# Changes to a minibinder against YdeE

The target was YdeE, a putative transcriptional regulator from Thermoactinomycetaceae.

Target sequence: MEPKVTNKEEILVVGIATTTNNEKELSNTGEISKLWSRFYTEEIFHVIINQAAPTEVLGVYTQYTTGASGDYLMLIGQQVSNTNQTDDKLVQIKIPASKYLVFTSKQGPVAQVVPETWNMIWQWFEEHDSKRAFTGDFELYDERGKNPEQAIVDIYISIK

Starting binder sequence: MTRRERRRRRRREFMRRIRRKVREVRREAEPYRGSDDPKAILILWALFGAVAGFAAAFANMMQ

The two are predicted to dock like this:
């Protein structure tokens, strides 16, 4: 797989978030899965206002404390034109302007193709000299992912 | 064993755990598959997103 290279301006994102780390996520106390379940069962996409792309969902990994080995913020949300909100359970973040490698999944069930794409990303960085920036990484669930059984998902990895 | 070899072994273990979780979630998802009912689609996203989140956390650990 050969990822695309792109530059993106700052992205304002609003959603629900948790701080976690990989040790916690590998245990039975993982938070990311619960956050995804909350997003859909509480229909957070109906709570967010000022959406710049109302049909797109972002799964964001940012605010890394010590790269991949420390705490980081996981947020599930949507890009907004401004961060004004009416519900205090929502969290606002800014993903800094950055260069990205963009990895596109195969088409299929999200539960299958997204993990497979992350596995390919790990392998790619083991085989190439690119360096992660850790400014913010995200999964983009756009129109190609409306059907969770037949979705294509892009994963953006910030690089230096 | 080198650091690279340890990471590859952990990645294989992760993929085995992911495949097991996917099978479990697919079984739970079966009543809702193929439906165009908006509620069924949200339930599928809740179930499938839970697996995707688990995979992403593992990926961040391996970097």
């Amino acid at each position: 797989m050969e990822p695309k290279v792109t530059n993106k301006e700052e992205i304002l994102v609003v959603g629900i978030a948790t701080t976690t780390n990989n040790e916690k996520e590998l245990s039975n106390t993982g938070e990311i899965s619960k956050l995804w379940s909350r997003f859909y069962t509480e229909e957070i996409f109906h709570v967010i206002i000022n959406q710049a792309a109302p049909t797109e969902v972002l799964g964001v990994y940012t605010q890394y404390t010590t790269g991949a080995s420390g705490d980081y913020l996981m947020l599930i949300g949507q890009q907004v034109s401004n961060t004004n909100q009416t519900d205090d359970k929502l969290v606002q973040i800014k993903i800094p302007a950055s260069k990205y490698l963009v990895f596109t999944s195969k088409q299929g069930p999200v539960a299958q193709v997204v993990p497979e794409t992350w596995n390919m990303i790990w392998q790619w960085f083991e085989e190439h000299d690119s360096k992660r920036a850790f400014t913010g990484d995200f999964e983009l669930y756009d129109e190609r992912g409306k059907n969770p059984e037949q979705a294509i998902v892009d994963i953006y990895i910030s690089i230096k | 064993m080198t650091r690279r070899e340890r990471r590859r072994r952990r990645r294989r273990e992760f993929m085995r755990r992911i495949r097991r979780k996917v099978r479990e979630v697919r079984r739970e998802a079966e009543p809702y598959r193929g439906s165009d009912d908006p509620k069924a689609i949200l339930i599928l996203w809740a179930l499938f997103g839970a697996v995707a989140g688990f995979a992403a956390a593992f990926a961040n650990m391996m970097q």

All structures and shifts in binding described here were computed from predicted interfaces rather than measured.

## Val22Ile/Gly49Leu

Predicted affinity increased with Val22Ile/Gly49Leu. In the binder's first helix, Val22 had only grazed the target's Ala111, whereas isoleucine packed against Ala111 and Gln112. In the second helix, Gly49 had hardly reached the target's Trp36, while leucine settled among Trp36, Tyr40, Val110 and Tyr141. Filling this largely aromatic pocket plausibly helped, although the two changes were not tested separately here. Both entered the baseline, the best design so far.

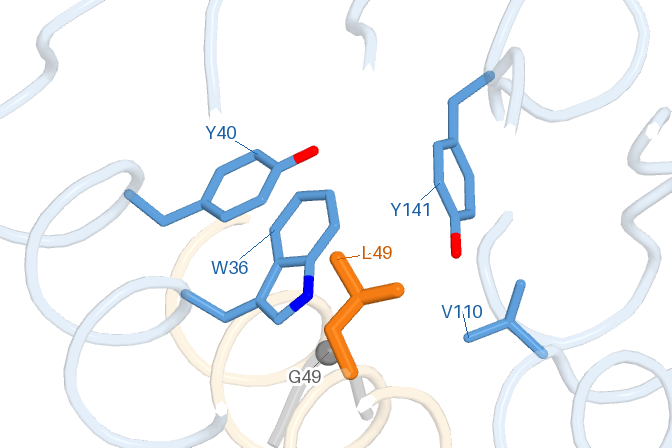
Gly49Leu beside the target's Trp36, Tyr40, Val110 and Tyr141, with the old residue in gray, the new side chain in orange and target residues in blue. Each close-up shows one of several predicted models, with close polar atoms joined by dashes; the text goes by what most predictions agree on, which may be fewer bonds.

## Ala56Gly

The Ala56Gly variant outperformed the baseline in silico. Alanine, in the second helix, had packed against the target's Tyr61 and Trp118; glycine only brushed these residues and Glu139. Glycine usually costs a helix some stability, so the gain suggested a tight spot where even a methyl group was in the way. The change was kept.

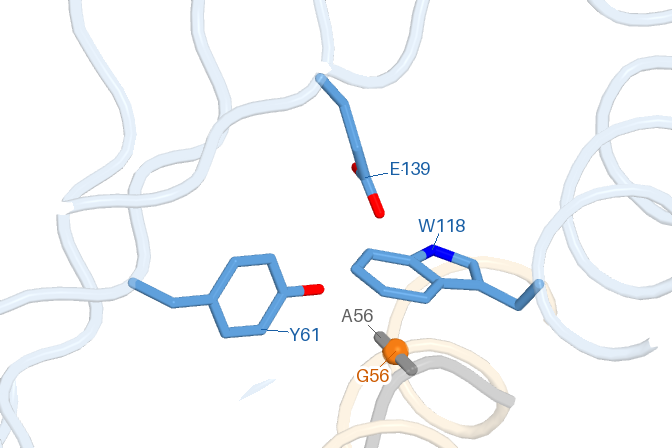
Ala56Gly with the target's Tyr61, Trp118 and Glu139.

## Phe48Leu

Phe48Leu was expected to give a weaker binder. Leucine kept this second-helix position against the target's Val110, Ala111 and Pro148 but no longer reached Glu149. The binder's nearby Trp45 also lost its packing with the target's Val110 and Tyr141. The broad aromatic ring may have filled this area better, and Phe48 stayed.

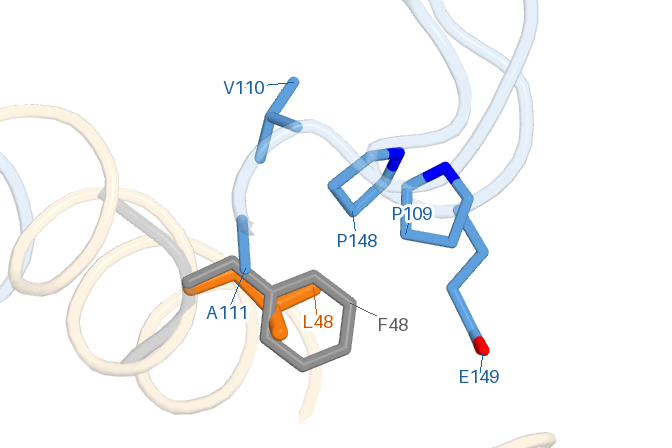
Phe48Leu with the target's Pro109, Val110, Ala111, Pro148 and Glu149.

## Met15Leu

With Met15Leu, predicted affinity was essentially unchanged. Both side chains packed against the target's Asn119 from the first helix, suggesting that either of these similarly sized hydrophobic residues could serve. The baseline retained methionine.

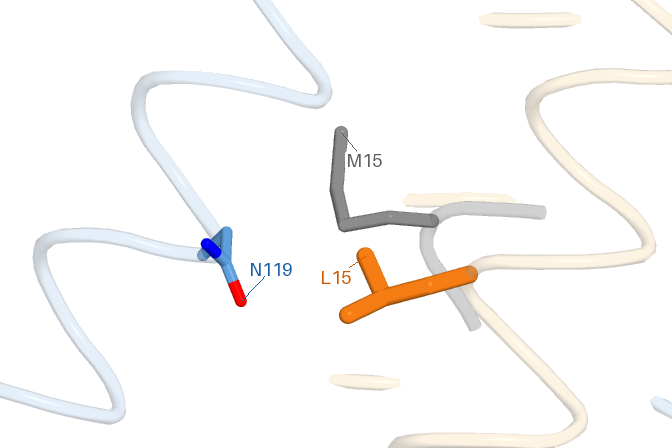
Met15Leu next to the target's Asn119.

## Ala55Ile

The Ala55Ile variant underperformed in silico and was set aside. Alanine had rested on the target's Pro115, and isoleucine extended from the second helix to Trp118 and Trp122 as well. However, the binder's Ala50 lost a backbone hydrogen bond to the target's Ser33, and the binder's Gln63 came away from the target's Arg132. The branched side chain may have gained its contacts by unseating other parts of the helix.

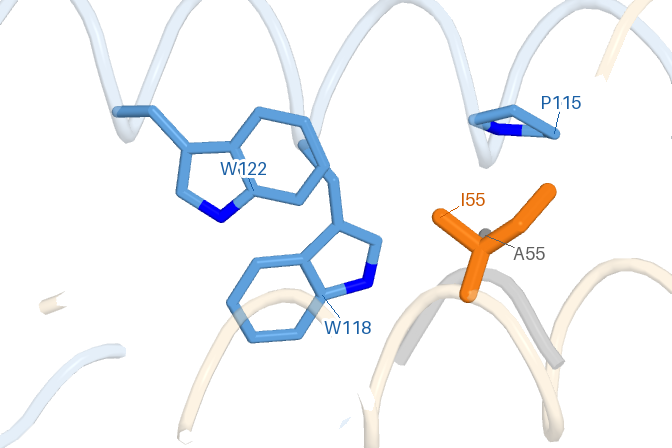
Ala55Ile with the target's Pro115, Trp118 and Trp122.

## Phe54Pro

Phe54Pro was expected to make a stronger binder, and it joined the baseline. Phenylalanine had only skimmed the target's Glu25 and Ser33, and proline lay just as lightly against Ile32 and Ser33, so these contacts did not explain the gain. Proline tends to bend a helix, and it may have adjusted how the second helix sat. Consistent with that, the binder's Ala52 picked up packing against the target's Ala111.

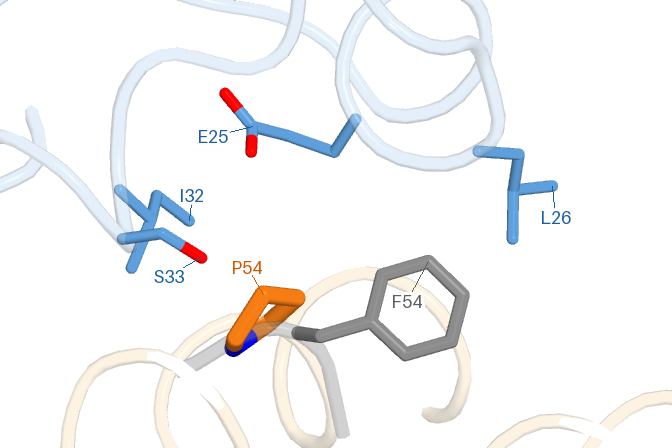
Phe54Pro with the target's Glu25, Leu26, Ile32 and Ser33.

## Ala52Met

Predicted affinity fell sharply with Ala52Met, which was discarded. Alanine had nestled against the target's Ala111, Val114 and Pro115. Methionine kept Val114 and reached Trp36 but gave up Ala111 and Pro115. Backbone hydrogen bonds from the binder's Ala50 and Gly53 to the target's Ser33 and Tyr61, respectively, also disappeared. The longer side chain probably kept the second helix from lying close.

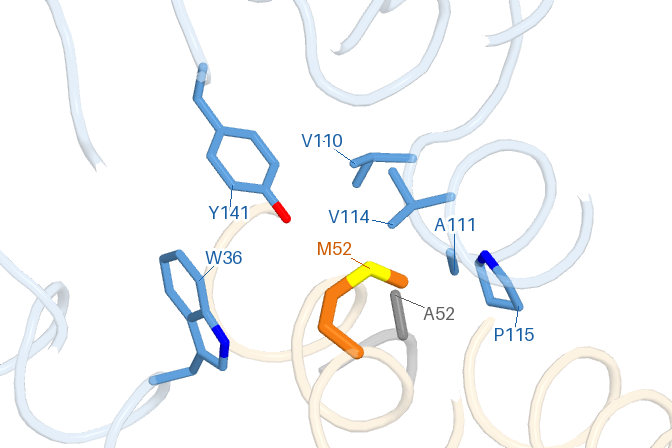
Ala52Met with the target's Trp36, Val110, Ala111, Val114, Pro115 and Tyr141.

## Ile22Val/Phe48Leu

The Ile22Val/Phe48Leu variant underperformed the baseline in silico. Returning to valine preserved packing on the target's Ala111 but lost Gln112, and the binder's Arg26 lost its hydrogen bond to that same glutamine. Leucine at position 48 touched the same target residues as phenylalanine: Val110, Ala111 and Pro148. Because Phe48Leu had already been unfavorable alone, the cost of valine remained uncertain. Neither change was kept.

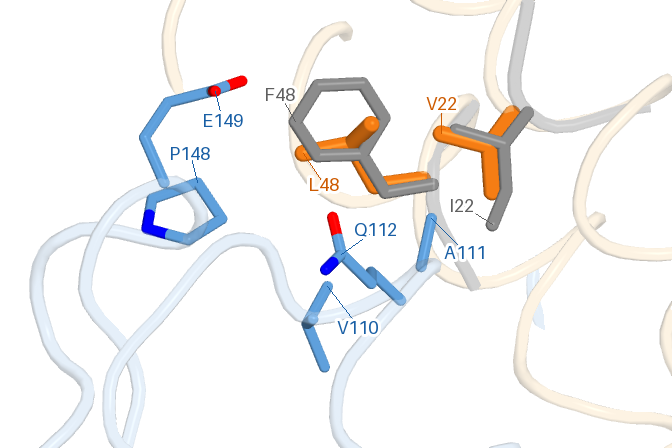
Ile22Val/Phe48Leu with the target's Val110, Ala111, Gln112, Pro148 and Glu149.

## Phe14His/Ala55Lys

Phe14His/Ala55Lys was expected to produce a much weaker binder. Phe14, in the first helix, had previously packed against the target's Trp122, and Ala55 against Pro115 and Trp118. Neither replacement held a steady contact, and the binder shifted on the target. A long, charged lysine would suit that hydrophobic surface poorly, but the more polar histidine could also have contributed. The baseline stood.

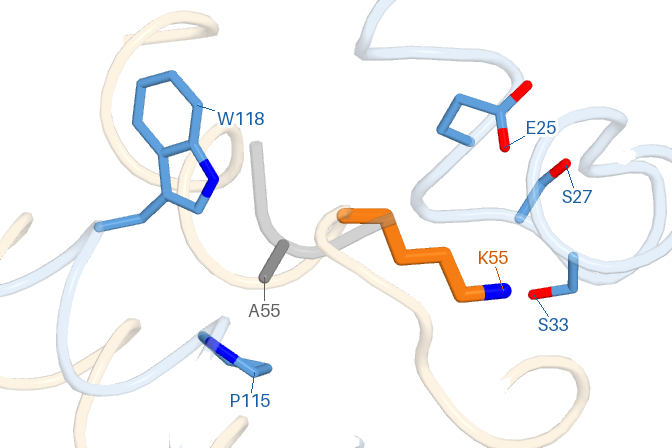
Ala55Lys with the target's Glu25, Ser27, Ser33, Pro115 and Trp118.

## Ala59Leu

Ala59Leu increased predicted affinity and was carried forward. Near the end of the second helix, alanine had packed against the target's Trp118 and Trp122, whereas leucine lay across Pro115, Trp118 and Asn119. Elsewhere, the binder's Arg8 gained packing on the target's Trp122, and the binder's Pro54 settled onto the target's Ile32 and Ser33. This position apparently had room for a larger hydrophobic side chain.

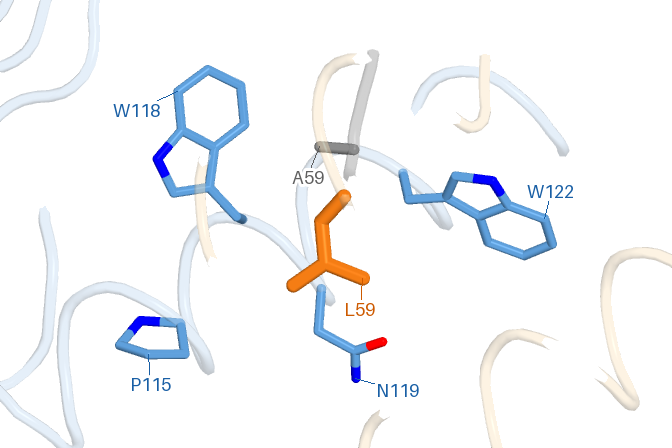
Ala59Leu with the target's Pro115, Trp118, Asn119 and Trp122.

## Pro54Ile

The Pro54Ile variant underperformed by a wide margin in silico, so proline remained. Proline had been packing against the target's Ile32 and Ser33, but isoleucine merely brushed Ser33. The binder's Ala52 also lost the contact with the target's Ala111 that had arrived with proline. Since both phenylalanine and isoleucine fared worse here, proline's compact ring or its effect on the backbone probably mattered more than hydrophobic bulk.

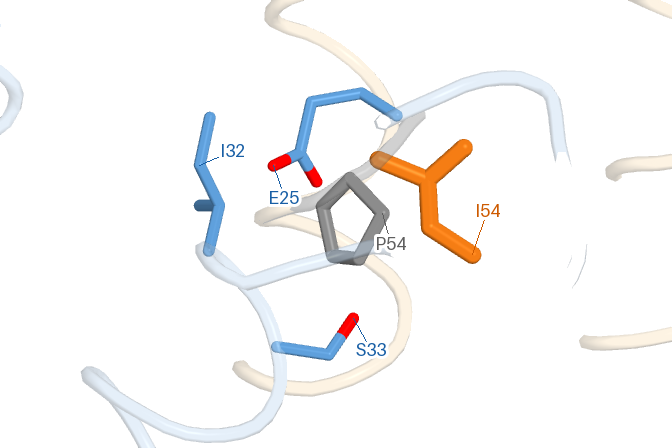
Pro54Ile with the target's Glu25, Ile32 and Ser33.

## Asn60Ala

Predicted affinity decreased with Asn60Ala, and the change was dropped. From the end of the second helix, the asparagine side chain had hydrogen bonded to the target's Tyr64 and Arg132. Alanine preserved the packing on Trp118 and a backbone hydrogen bond to Arg132, but a methyl group could not replace the amide. The missing polar contacts were the likely cost.

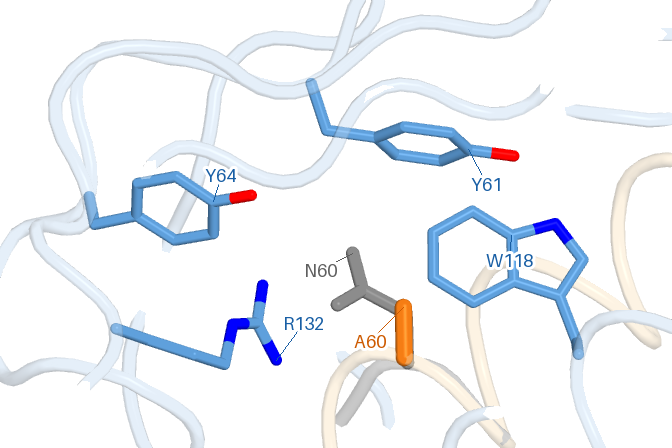
Asn60Ala with the target's Tyr61, Tyr64, Trp118 and Arg132.

## Arg11Ala/Ala52Glu

The Arg11Ala/Ala52Glu variant was expected to be a far weaker binder. Arg11, in the first helix, had hydrogen bonded to the target's Asn119 and packed against Asn119 and Trp122; alanine scarcely reached Asn119. Glutamate at position 52 left the target's Ala111, Val114 and Pro115 and only grazed Ser33 as the binder moved to a different pose. Either losing arginine's reach or placing a charge in a snug nonpolar site could have been responsible. Both changes were rejected.

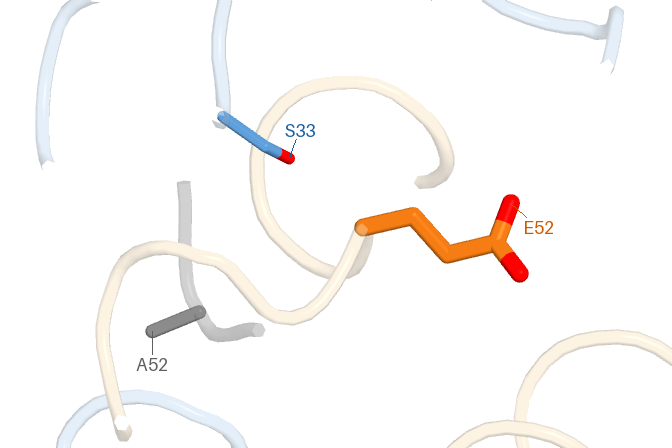
Ala52Glu near the target's Ser33, with the old binder laid onto the new pose.

## Ala57Leu

Ala57Leu lowered predicted affinity and was not kept. Alanine had packed from the second helix against the target's Tyr61, while leucine lay against Asn22 and Glu25 instead. The binder's Pro54 also lost its packing on the target's Ser33. Trading an aromatic partner for polar ones may have been a poor exchange for a hydrophobic side chain.

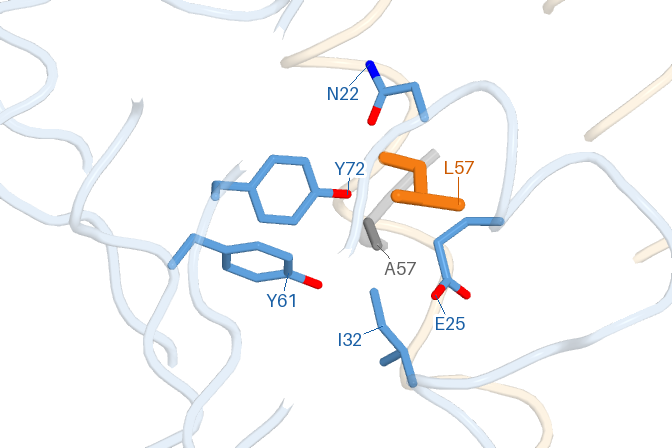
Ala57Leu with the target's Asn22, Glu25, Ile32, Tyr61 and Tyr72.

## Ala52Ile

With Ala52Ile, predicted affinity decreased steeply, leaving the baseline as it was. Isoleucine kept the target's Val114 and Pro115 and exchanged Ala111 for Val110. Farther along the helix, the binder's Pro54, Ala57 and Leu59 lost their packing on the target's Ile32, Tyr61 and Pro115, respectively. As with methionine, extra bulk seemed to disturb the fit of the whole segment, even though it was hydrophobic.

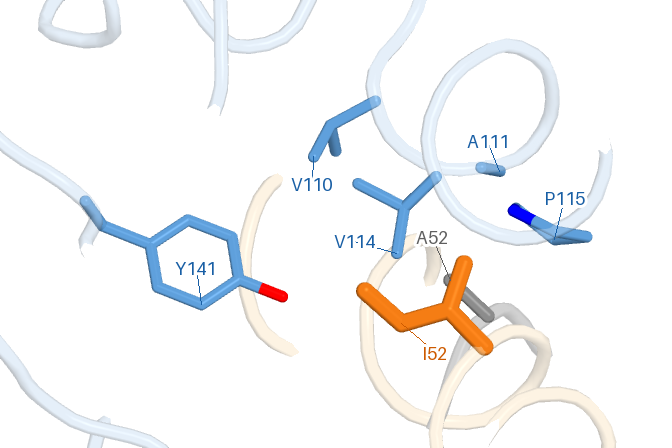
Ala52Ile with the target's Val110, Ala111, Val114, Pro115 and Tyr141.

## Gly56Val

Gly56Val greatly underperformed in silico and was discarded. Valine packed against the target's Tyr61 and Trp118, which glycine had only brushed. Meanwhile the binder's Ala52 lost the target's Ala111, and the binder's Arg8 lost both its packing on the target's Trp122 and its salt bridge to Glu126. This matched the earlier preference for glycine over alanine, suggesting that a side chain here acted as a wedge.

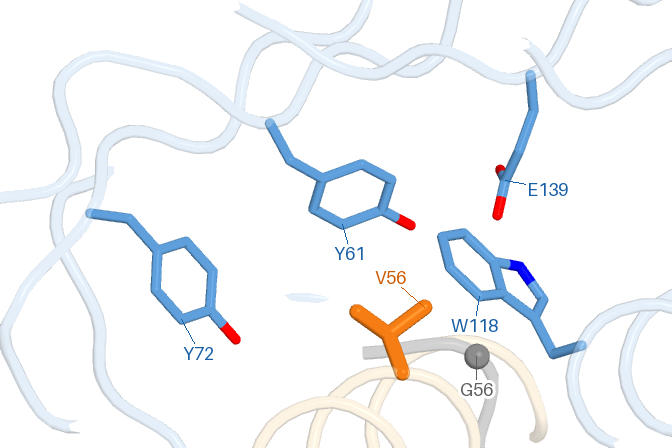
Gly56Val with the target's Tyr61, Tyr72, Trp118 and Glu139.

## Ala46Phe/Gly56Lys

Ala46Phe/Gly56Lys was expected to yield a much weaker binder, and neither change was adopted. In the baseline's second helix, Ala46 had lain lightly against the target's Ser37, Tyr40 and Thr41, and Gly56 against Tyr61 and Trp118. The variant could not be placed reliably on the target, so its contacts were unknown. Crowding by lysine would fit the other results at position 56, though phenylalanine's share could not be separated.

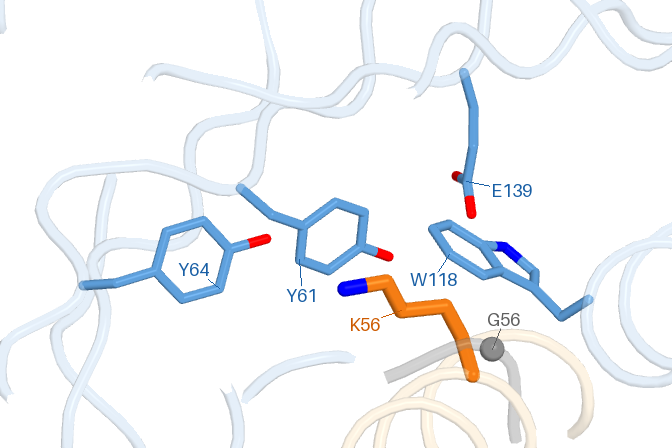
Gly56Lys with the target's Tyr61, Tyr64, Trp118 and Glu139.

## Gly56Trp

Predicted affinity dropped markedly with Gly56Trp, so glycine stayed. Where glycine had made only glancing contact, tryptophan packed against the target's Tyr61, Tyr64, Tyr72, Trp118 and Asp137. Yet the binder's Ala52 and Pro54 came away from the target's Ala111 and Ile32, respectively. Extensive contact by one residue apparently could not make up for a poorer fit of the helix around it.

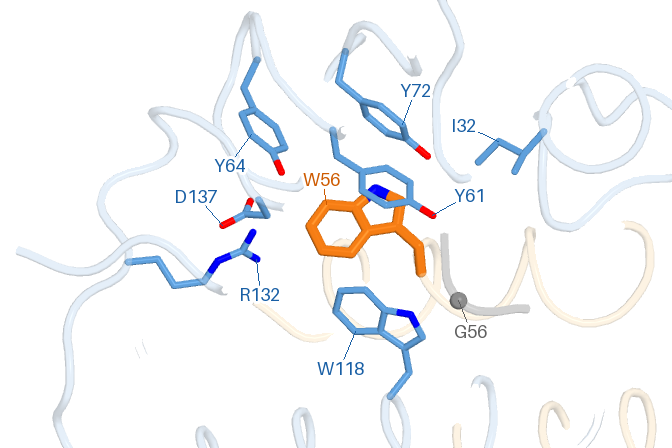
Gly56Trp with the target's Ile32, Tyr61, Tyr64, Tyr72, Trp118, Arg132 and Asp137.

## Leu49Phe/Ala57Ile

The Leu49Phe/Ala57Ile variant strongly underperformed in silico and was not carried forward. Leu49 had occupied the pocket formed by the target's Trp36, Tyr40, Val110 and Tyr141, and Ala57 had rested on Tyr61. No dependable binding arrangement emerged for the variant. Phenylalanine may have overfilled the pocket, or isoleucine may have fitted poorly where leucine had already been unfavorable.

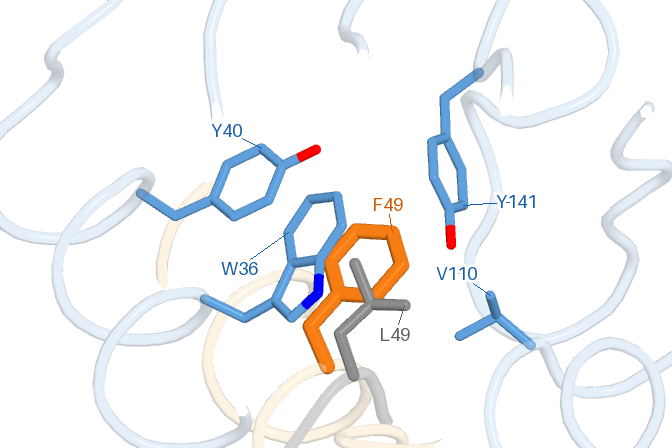
Leu49Phe with the target's Trp36, Tyr40, Val110 and Tyr141.

## The resulting design

The best design carried Val22Ile/Gly49Leu/Phe54Pro/Ala56Gly/Ala59Leu. It was expected to be a much stronger binder than the starting design, and its interface was predicted with confidence.

Final binder sequence: MTRRERRRRRRREFMRRIRRKIREVRREAEPYRGSDDPKAILILWALFLAVAGPAGAFLNMMQ

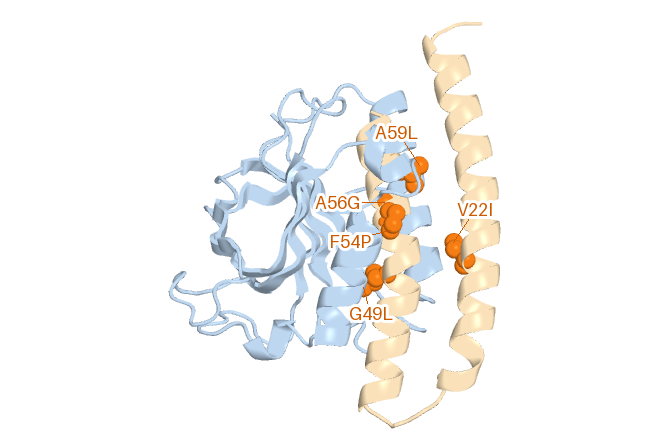
The whole final complex, with the target in pale blue, the binder in pale orange and side chains that differ from the start as orange spheres.

## What the predictions favor against YdeE

The predictions favored a second helix with large hydrophobic residues at selected positions. The binder's Trp45, Phe48 and Leu49 together covered the target's Trp36, Tyr40, Val110, Tyr141 and Pro148. Phenylalanine was preferred to leucine at position 48, while Leu49 was only tested alongside another change and Trp45 was never varied. Farther along, the binder's Leu59 suited the target's Pro115, Trp118 and Asn119.

Between these anchors, the binder did best with compact residues: alanine at 52, 55 and 57, proline at 54 and glycine at 56. At the end of the helix, the binder's Asn60 supplied an amide for hydrogen bonds to the target's Tyr64 and Arg132.

On the first helix, the modelled interface used Ile22 against the target's Ala111 and Gln112, and accepted methionine or leucine at position 15. The binder's Arg7 and Arg8 paired with the target's Glu126, and its Arg11 with the target's Asn119, although their individual contributions were not isolated.

Above all, the predictions argued against added bulk at binder positions 52 and 56, and against replacing Pro54. Charged residues at 52, 55 or 56 also looked risky, though each came with a second change. Larger side chains were favored only where the target appeared to have room for them without unseating the helix.